Student: The target is a VOC domain-containing protein from Fundidesulfovibrio.

Target sequence: MSAVSLTPNLMVENVHRAAAFWCGLLGFTFRMGVDSARGFHQALDPGADLVYAQFVSGSCEVMVQRRDSLGGELPLLAGRPTGGAFTLYLQVDDLEALHARLKDAVTTVKGPETAFYGMREWYVTDPDGTVVCLAQPAGA

Starting nanobody, numbered sequentially: QVQLVESGGGLVQVGGSLRLSCVVSGSISVYSTMGWYRQAPGKRREMVADIYSDGDADYAGSVKGRFTISRDNAKKTSYLQMNNVKPEDTGVYYCRLLGQDVYWGQGTQVTVSS

This is the structural model for those sequences.
Amino acid sequence: MSAVSLTPNLMVENVHRAAAFWCGLLGFTFRMGVDSARGFHQALDPGADLVYAQFVSGSCEVMVQRRDSLGGELPLLAGRPTGGAFTLYLQVDDLEALHARLKDAVTTVKGPETAFYGMREWYVTDPDGTVVCLAQPAGA
Amino acid sequence: QVQLVESGGGLVQVGGSLRLSCVVSGSISVYSTMGWYRQAPGKRREMVADIYSDGDADYAGSVKGRFTISRDNAKKTSYLQMNNVKPEDTGVYYCRLLGQDVYWGQGTQVTVSS
């Protein structure tokens, strides 16, 4: 068996809040969303009660799903805190420009700093506590 | 270019009410978060409330139940209704727009007197 793709589906408390981080701050594109009445949305509608969305940037994709929807499908997850015990490693094309723009808008967990393996790394949290490492090769 | 203009600050008695407004000039992303932050003398600027494009909001614990943030997307305006104000609510209140960048207003003074 060969894997075809892998996409994180993050539990969130509010899809619009997640879109503000992934699309507003990080420049991902809102590809589609699903509302609580199973309606499909090709753009972010402020009036929609969204339970799920897909965000894309190039070949990168992140899905988010509201706790009540994801917990309803997977009761094991319903009571767990958002954010999880993992990090998302996101390589970007200009980390220093991104840091200069966003350093006062997001919570820094660590960095920016250069790792021993040659990556410049800045750890932040999204609004739901997911840890994202924004990364770029040092000297790029 | 995006500019934020606050209004509605001033003197208010303990237990009273005050309504702050913030008008955004320029383009607003559909992804934008609007918010109110405050800074008391000698203290760090702290979050009071954030409101997302769908009208859902988060509040600092110290203002829950007393303050209400709202937004009018068509008017590009956010409002902070401050009820039952306390002396610790005194400070400069800043409107914030979080879009493709972070934008701040100039601030409006709120003074709670006994």
């Amino acid at each position: 068996m060969s894997a075809v793709s892998l996409t994180p589906n993050l539990m969130v408390e509010n899809v619009h809040r997640a879109a503000a981080f992934w699309c507003g701050l990080l420049g991902f594109t809102f590809r589609m969303g699903v509302d609580s009445a199973r309606g499909f949305h090709q753009a972010l509608d402020p009036g929609a009660d969204l339970v799920y969305a897909q965000f894309v940037s190039g070949s990168c994709e992140v899905m988010v799903q509201r706790r009540d929807s994801l917990g309803g499908e997977l009761p094991l997850l319903a009571g767990r805190p958002t954010g999880g015990a993992f990090t998302l490693y996101l390589q970007v094309d200009d980390l220093e420009a991104l840091h200069a723009r966003l350093k006062d808008a997001v919570t820094t967990v660590k960095g920016p700093e250069t790792a021993f393996y040659g990556m410049r790394e800045w750890y932040v949290t999204d609004p739901d506590g997911t840890v994202v490492c924004l990364a770029q090769p040092a000297g790029a | 270019q995006v500019q934020l203009v606050e209004s509605g600050g001033g003197l208010v008695q303990v237990g009273g009410s005050l309504r702050l407004s913030c008008v955004v000039s320029g383009s607003i992303s559909v992804y934008s978060t609007m918010g109110w932050y405050r800074q008391a003398p000698g203290k760090r600027r702290e979050m009071v409330a954030d409101i997302y494009s769908d009208g859902d909001a988060d509040y600092a614990g110290s203002v829950k139940g007393r303050f209400t943030i709202s937004r009018d997307n068509a008017k590009k305006t956010s409002y902070l209704q401050m009820n039952n104000v306390k002396p610790e609510d005194t400070g400069v209140y800043y409107c914030r727009l979080l879009g493709q960048d972070v934008y701040w207003g100039q601030g409006t003074q709120v003074t709670v007197s006994s």

Tutor: All structures and outcomes here are computed predictions, untested by experiment.

Student: Would Y52F make the binder better?

Tutor: Probably not; it looks far worse. Y52, in CDR2, rests against the target's R17, and with phenylalanine the model finds no reliable binding pose. Only the hydroxyl is removed, so that polar group may matter beside the charged arginine.

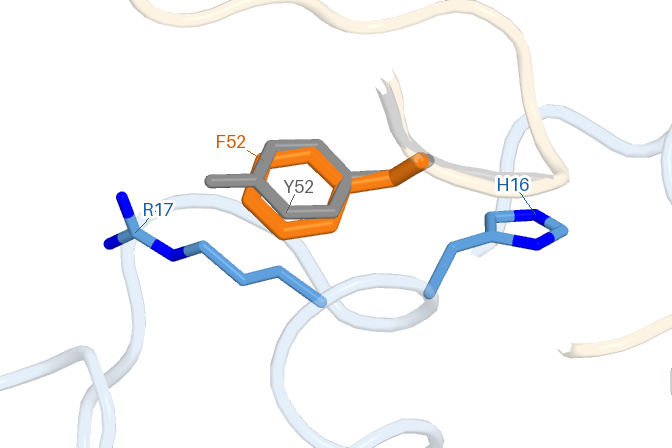
Y52F overlaid on the reference pose near the target's H16 and R17, with the old side chain gray, the new one orange and target residues blue. The close-ups each come from a single predicted structure, whose polar contacts are dashed; the text goes by what most predictions agree on, which may be fewer bonds.

Student: What is the expected outcome of L98S relative to the reference?

Tutor: Binding is likely much impaired. L98, in CDR3, lies against the target's helical residues L25 and A105, whereas the serine variant cannot be placed confidently. A small polar side chain presumably leaves this hydrophobic patch uncovered.

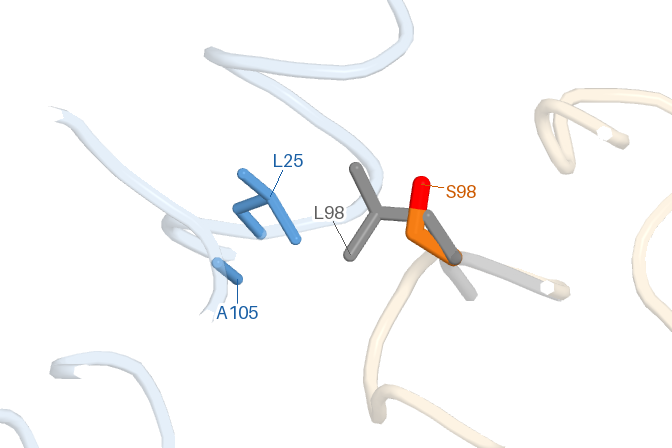
L98S overlaid on the reference pose, with the target's L25 and A105.

Student: Should I expect Y31F to boost binding?

Tutor: Yes, a boost is likely, and this becomes the reference. Y31, in CDR1, touches the target's C23, G24, F30 and L44. Phenylalanine trades G24 for A19, while the binder's Q100 gains a backbone hydrogen bond to G24. This largely nonpolar site seems to prefer a ring without a hydroxyl.

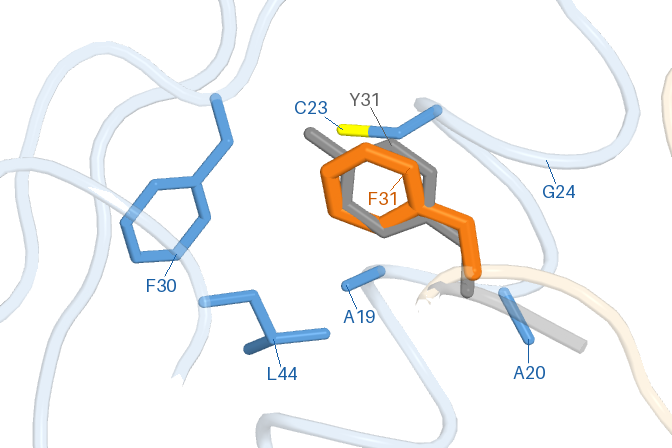
Y31F with the target's A19, A20, C23, G24, F30 and L44.

Student: Up, down or flat: binding after F31V?

Tutor: Sharply down, by prediction. The ring's contacts with the target's A19, C23, F30 and L44 give way to an uncertain pose. Valine is hydrophobic too, but probably too short to span those residues.

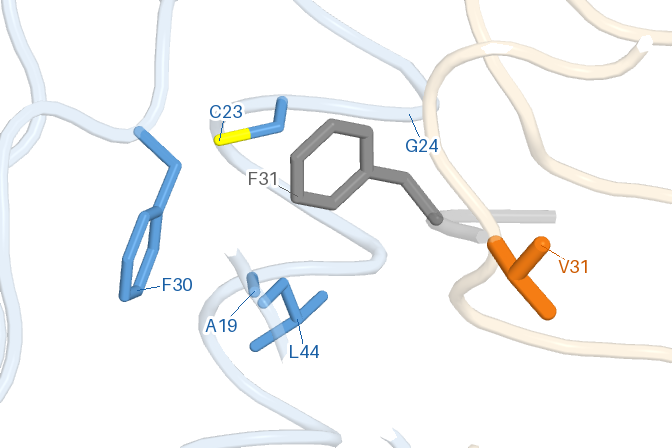
F31V with the target's A19, C23, G24, F30 and L44.

Student: Is the binder worse than the reference after G99I?

Tutor: Yes, it is predicted to bind far worse. G99, in CDR3, makes a backbone hydrogen bond to the target's R101. Isoleucine loses it and only grazes the target's G24 and L25. A bulky, branched residue may distort the loop.

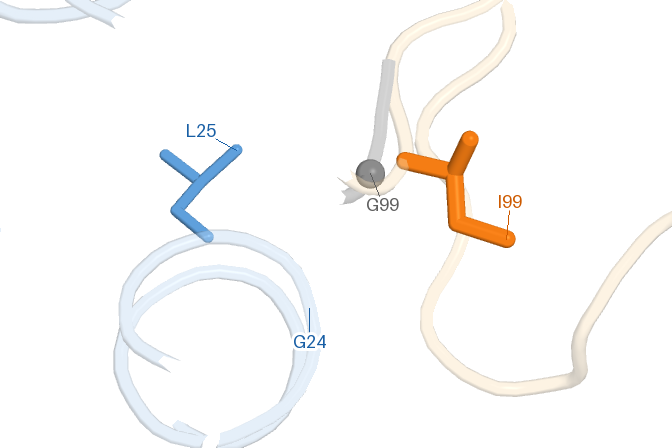
G99I with the target's G24 and L25.

Student: Would you class Q100L as affinity-enhancing, affinity-reducing or neutral?

Tutor: Strongly affinity-reducing, in the model. Yet leucine keeps glutamine's backbone hydrogen bonds to the target's G24 and R101, so the contacts don't explain the drop.

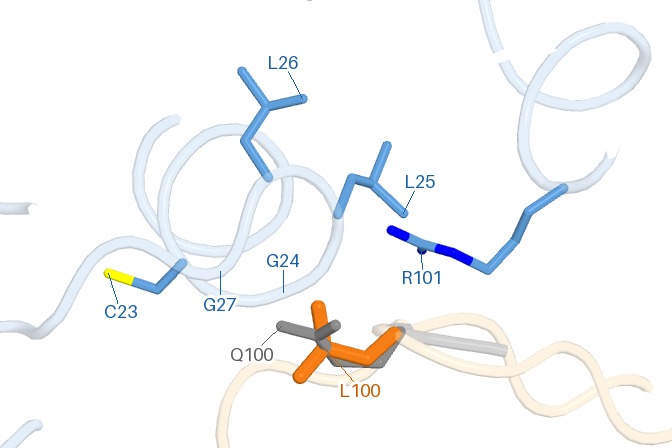
Q100L with the target's C23 to G27 stretch and R101.

Student: Would S53W improve the binder?

Tutor: Probably not; it looks much worse. S53, in CDR2, sits against P46 in a target loop. With tryptophan no dependable pose emerges, perhaps because the large ring has too little room.

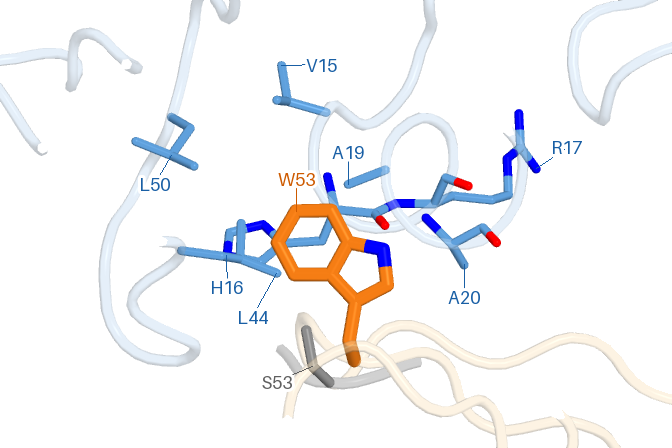
S53W overlaid on the reference pose near target residues including H16, R17, A19, A20 and L44.

Student: How should S53V compare with the reference?

Tutor: Binding is likely improved, so S53V joins Y31F in the reference. Valine keeps serine's contact with the target's P46 and also reaches H16. A modest increase in size seems to fill a space that tryptophan would overcrowd.

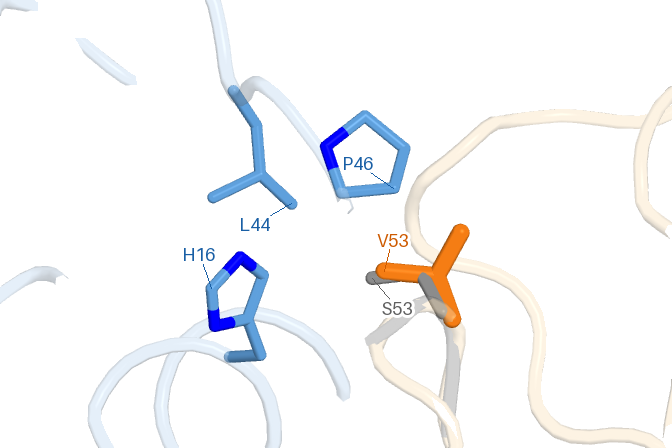
S53V with the target's H16, L44 and P46.

Student: Should I expect a boost from V30W?

Tutor: No, expect a steep decline. The binder's V30, in CDR1, nestles against the target's L44 and P46, while the tryptophan variant has no convincing pose. The indole may be too bulky beside this loop.

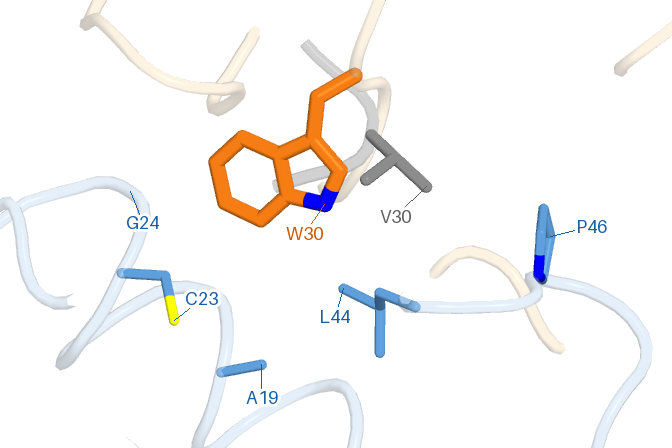
V30W with the target's A19, C23, G24, L44 and P46.

Student: Does binding go up, down or stay flat with G99S?

Tutor: Roughly flat, by prediction, so glycine stays. Serine loses the hydrogen bond to the target's R101 and just brushes G24, and the binder's Q100 loses its backbone bonds to both. Meanwhile the binder's F31 gains contact with G24, and its D101 with R101, which may compensate. Isoleucine's trouble therefore looks more like bulk than a lost bond.

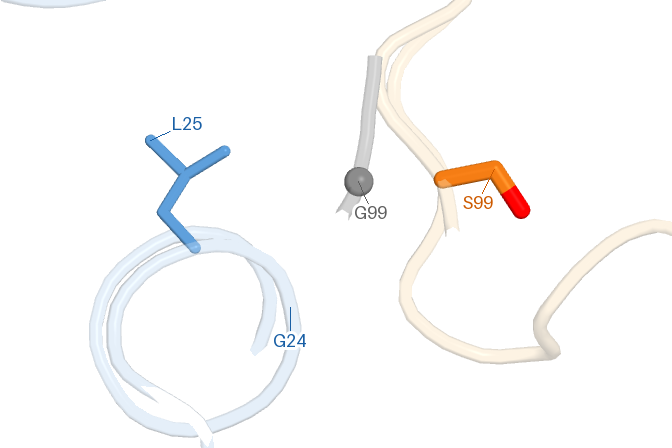
G99S with the target's G24 and L25.

Student: Does D56R leave a worse binder than the reference?

Tutor: Yes, much worse in the model. D56, in CDR2, hydrogen-bonds to the target's N14, and with arginine the pose becomes unreliable. Placing a positive charge near the target's R17 may be unfavorable, even with E13 nearby.

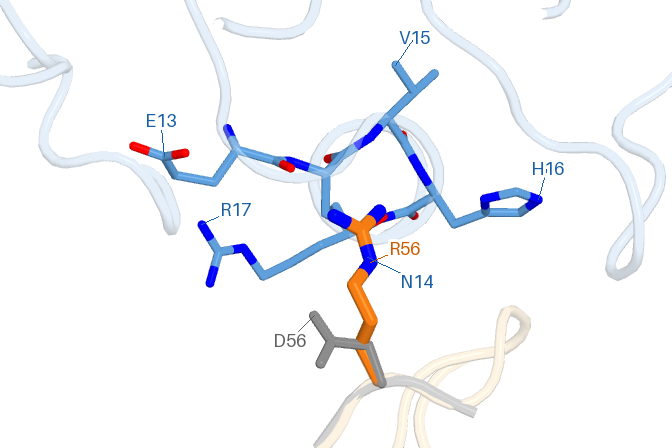
D56R overlaid on the reference pose, with the target's E13 to R17 stretch.

Student: Is V30M affinity-enhancing, affinity-reducing or neutral?

Tutor: Its predicted effect is affinity-reducing, though milder than tryptophan's. Valine touches the target's L44 and P46, but methionine retains only L44. Together, these replacements suggest that a compact side chain fits best.

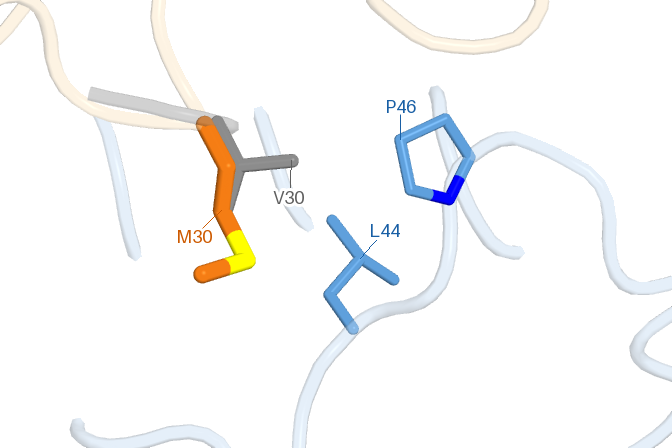
V30M with the target's L44 and P46.

Student: Would the binder be better with D56W?

Tutor: Probably, yes, and the replacement is carried forward. Aspartate's hydrogen bond to the target's N14 gives way to tryptophan lying against E13 and N14. The binder's D54 also gains a hydrogen bond to the target's H16, while G99 loses its bond to R101. A broad, neutral ring may suit this loop surface, which suggests that size alone is not arginine's problem.

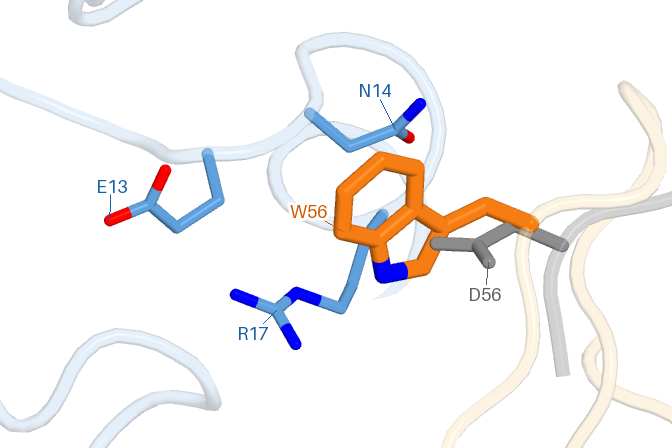
D56W with the target's E13, N14 and R17.

Student: What outcome is expected for V53T against the reference?

Tutor: Binding is likely comparable, and valine stays. Threonine has nearly the same branched shape and touches the same target residues, H16 and P46, although the binder's Q100 loses its backbone bond to G24. Shape appears to matter more here than strict hydrophobicity.

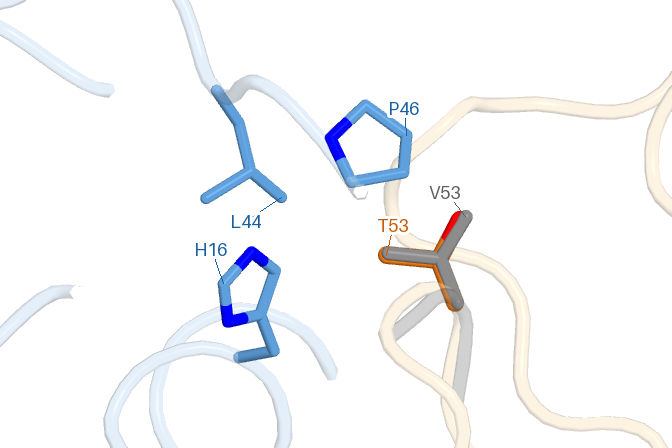
V53T with the target's H16, L44 and P46.

Student: Should I expect D54L to strengthen binding?

Tutor: No, expect a large decline. D54, in CDR2, hydrogen-bonds to the target's N14 and H16 and also leans on H16. The leucine variant has no trustworthy pose, plausibly because its side chain cannot accept hydrogen bonds.

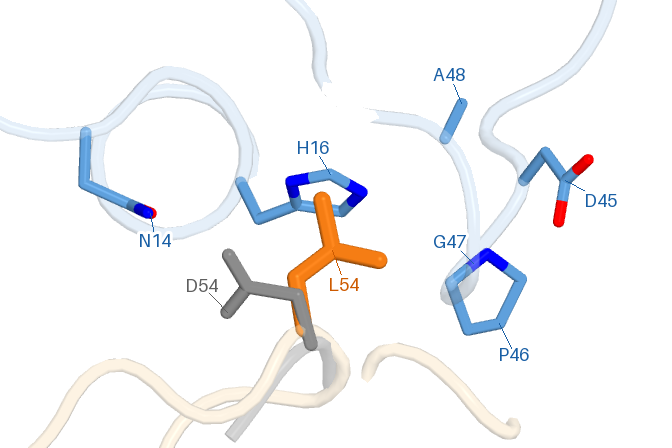
D54L overlaid on the reference pose, with the target's N14, H16 and D45 to A48 stretch.

Student: Which design is best overall?

Tutor: The one carrying Y31F+S53V+D56W. It has a confidently modelled interface and is predicted to bind far better than the starting nanobody.

Final sequence: QVQLVESGGGLVQVGGSLRLSCVVSGSISVFSTMGWYRQAPGKRREMVADIYVDGWADYAGSVKGRFTISRDNAKKTSYLQMNNVKPEDTGVYYCRLLGQDVYWGQGTQVTVSS

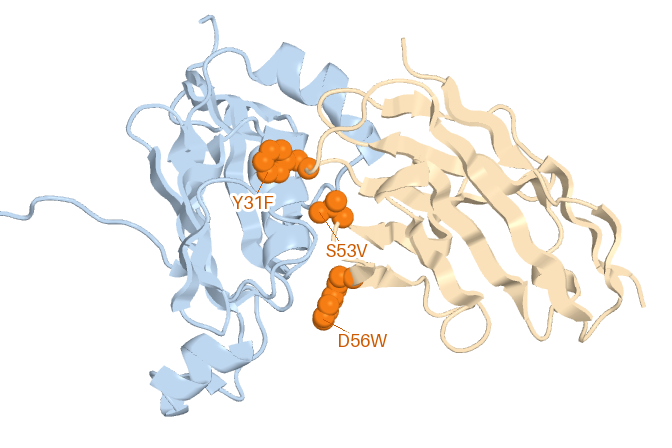
The final complex, with the target pale blue, the binder pale orange and the side chains changed by Y31F+S53V+D56W as orange spheres.

Student: So what does this target want from a binder?

Tutor: The predictions favor well-fitted hydrophobic side chains on its nonpolar patches. That means phenylalanine at binder position 31 against the target's A19, C23, F30 and L44, compact valine at 30 beside L44, and leucine at 98 over L25 and A105. Position 53 suits a small branched residue, valine or threonine, against the target's H16 and P46.

On the more polar stretch, they favor tyrosine at 52 by the target's R17 and A20, aspartate at 54 bonding to N14 and H16, and tryptophan at 56 across E13 and N14. The binder's D58 forms a modelled salt bridge with R17, though no trial probes it. In CDR3, position 99 does best small, and glutamine is preferred to leucine at 100.

The changes to avoid, by these predictions, are extra bulk at 30, very large side chains at 53 or bulky ones at 99, shrinking 31 or 98, arginine at 56, and removing the polar groups at 52 or 54.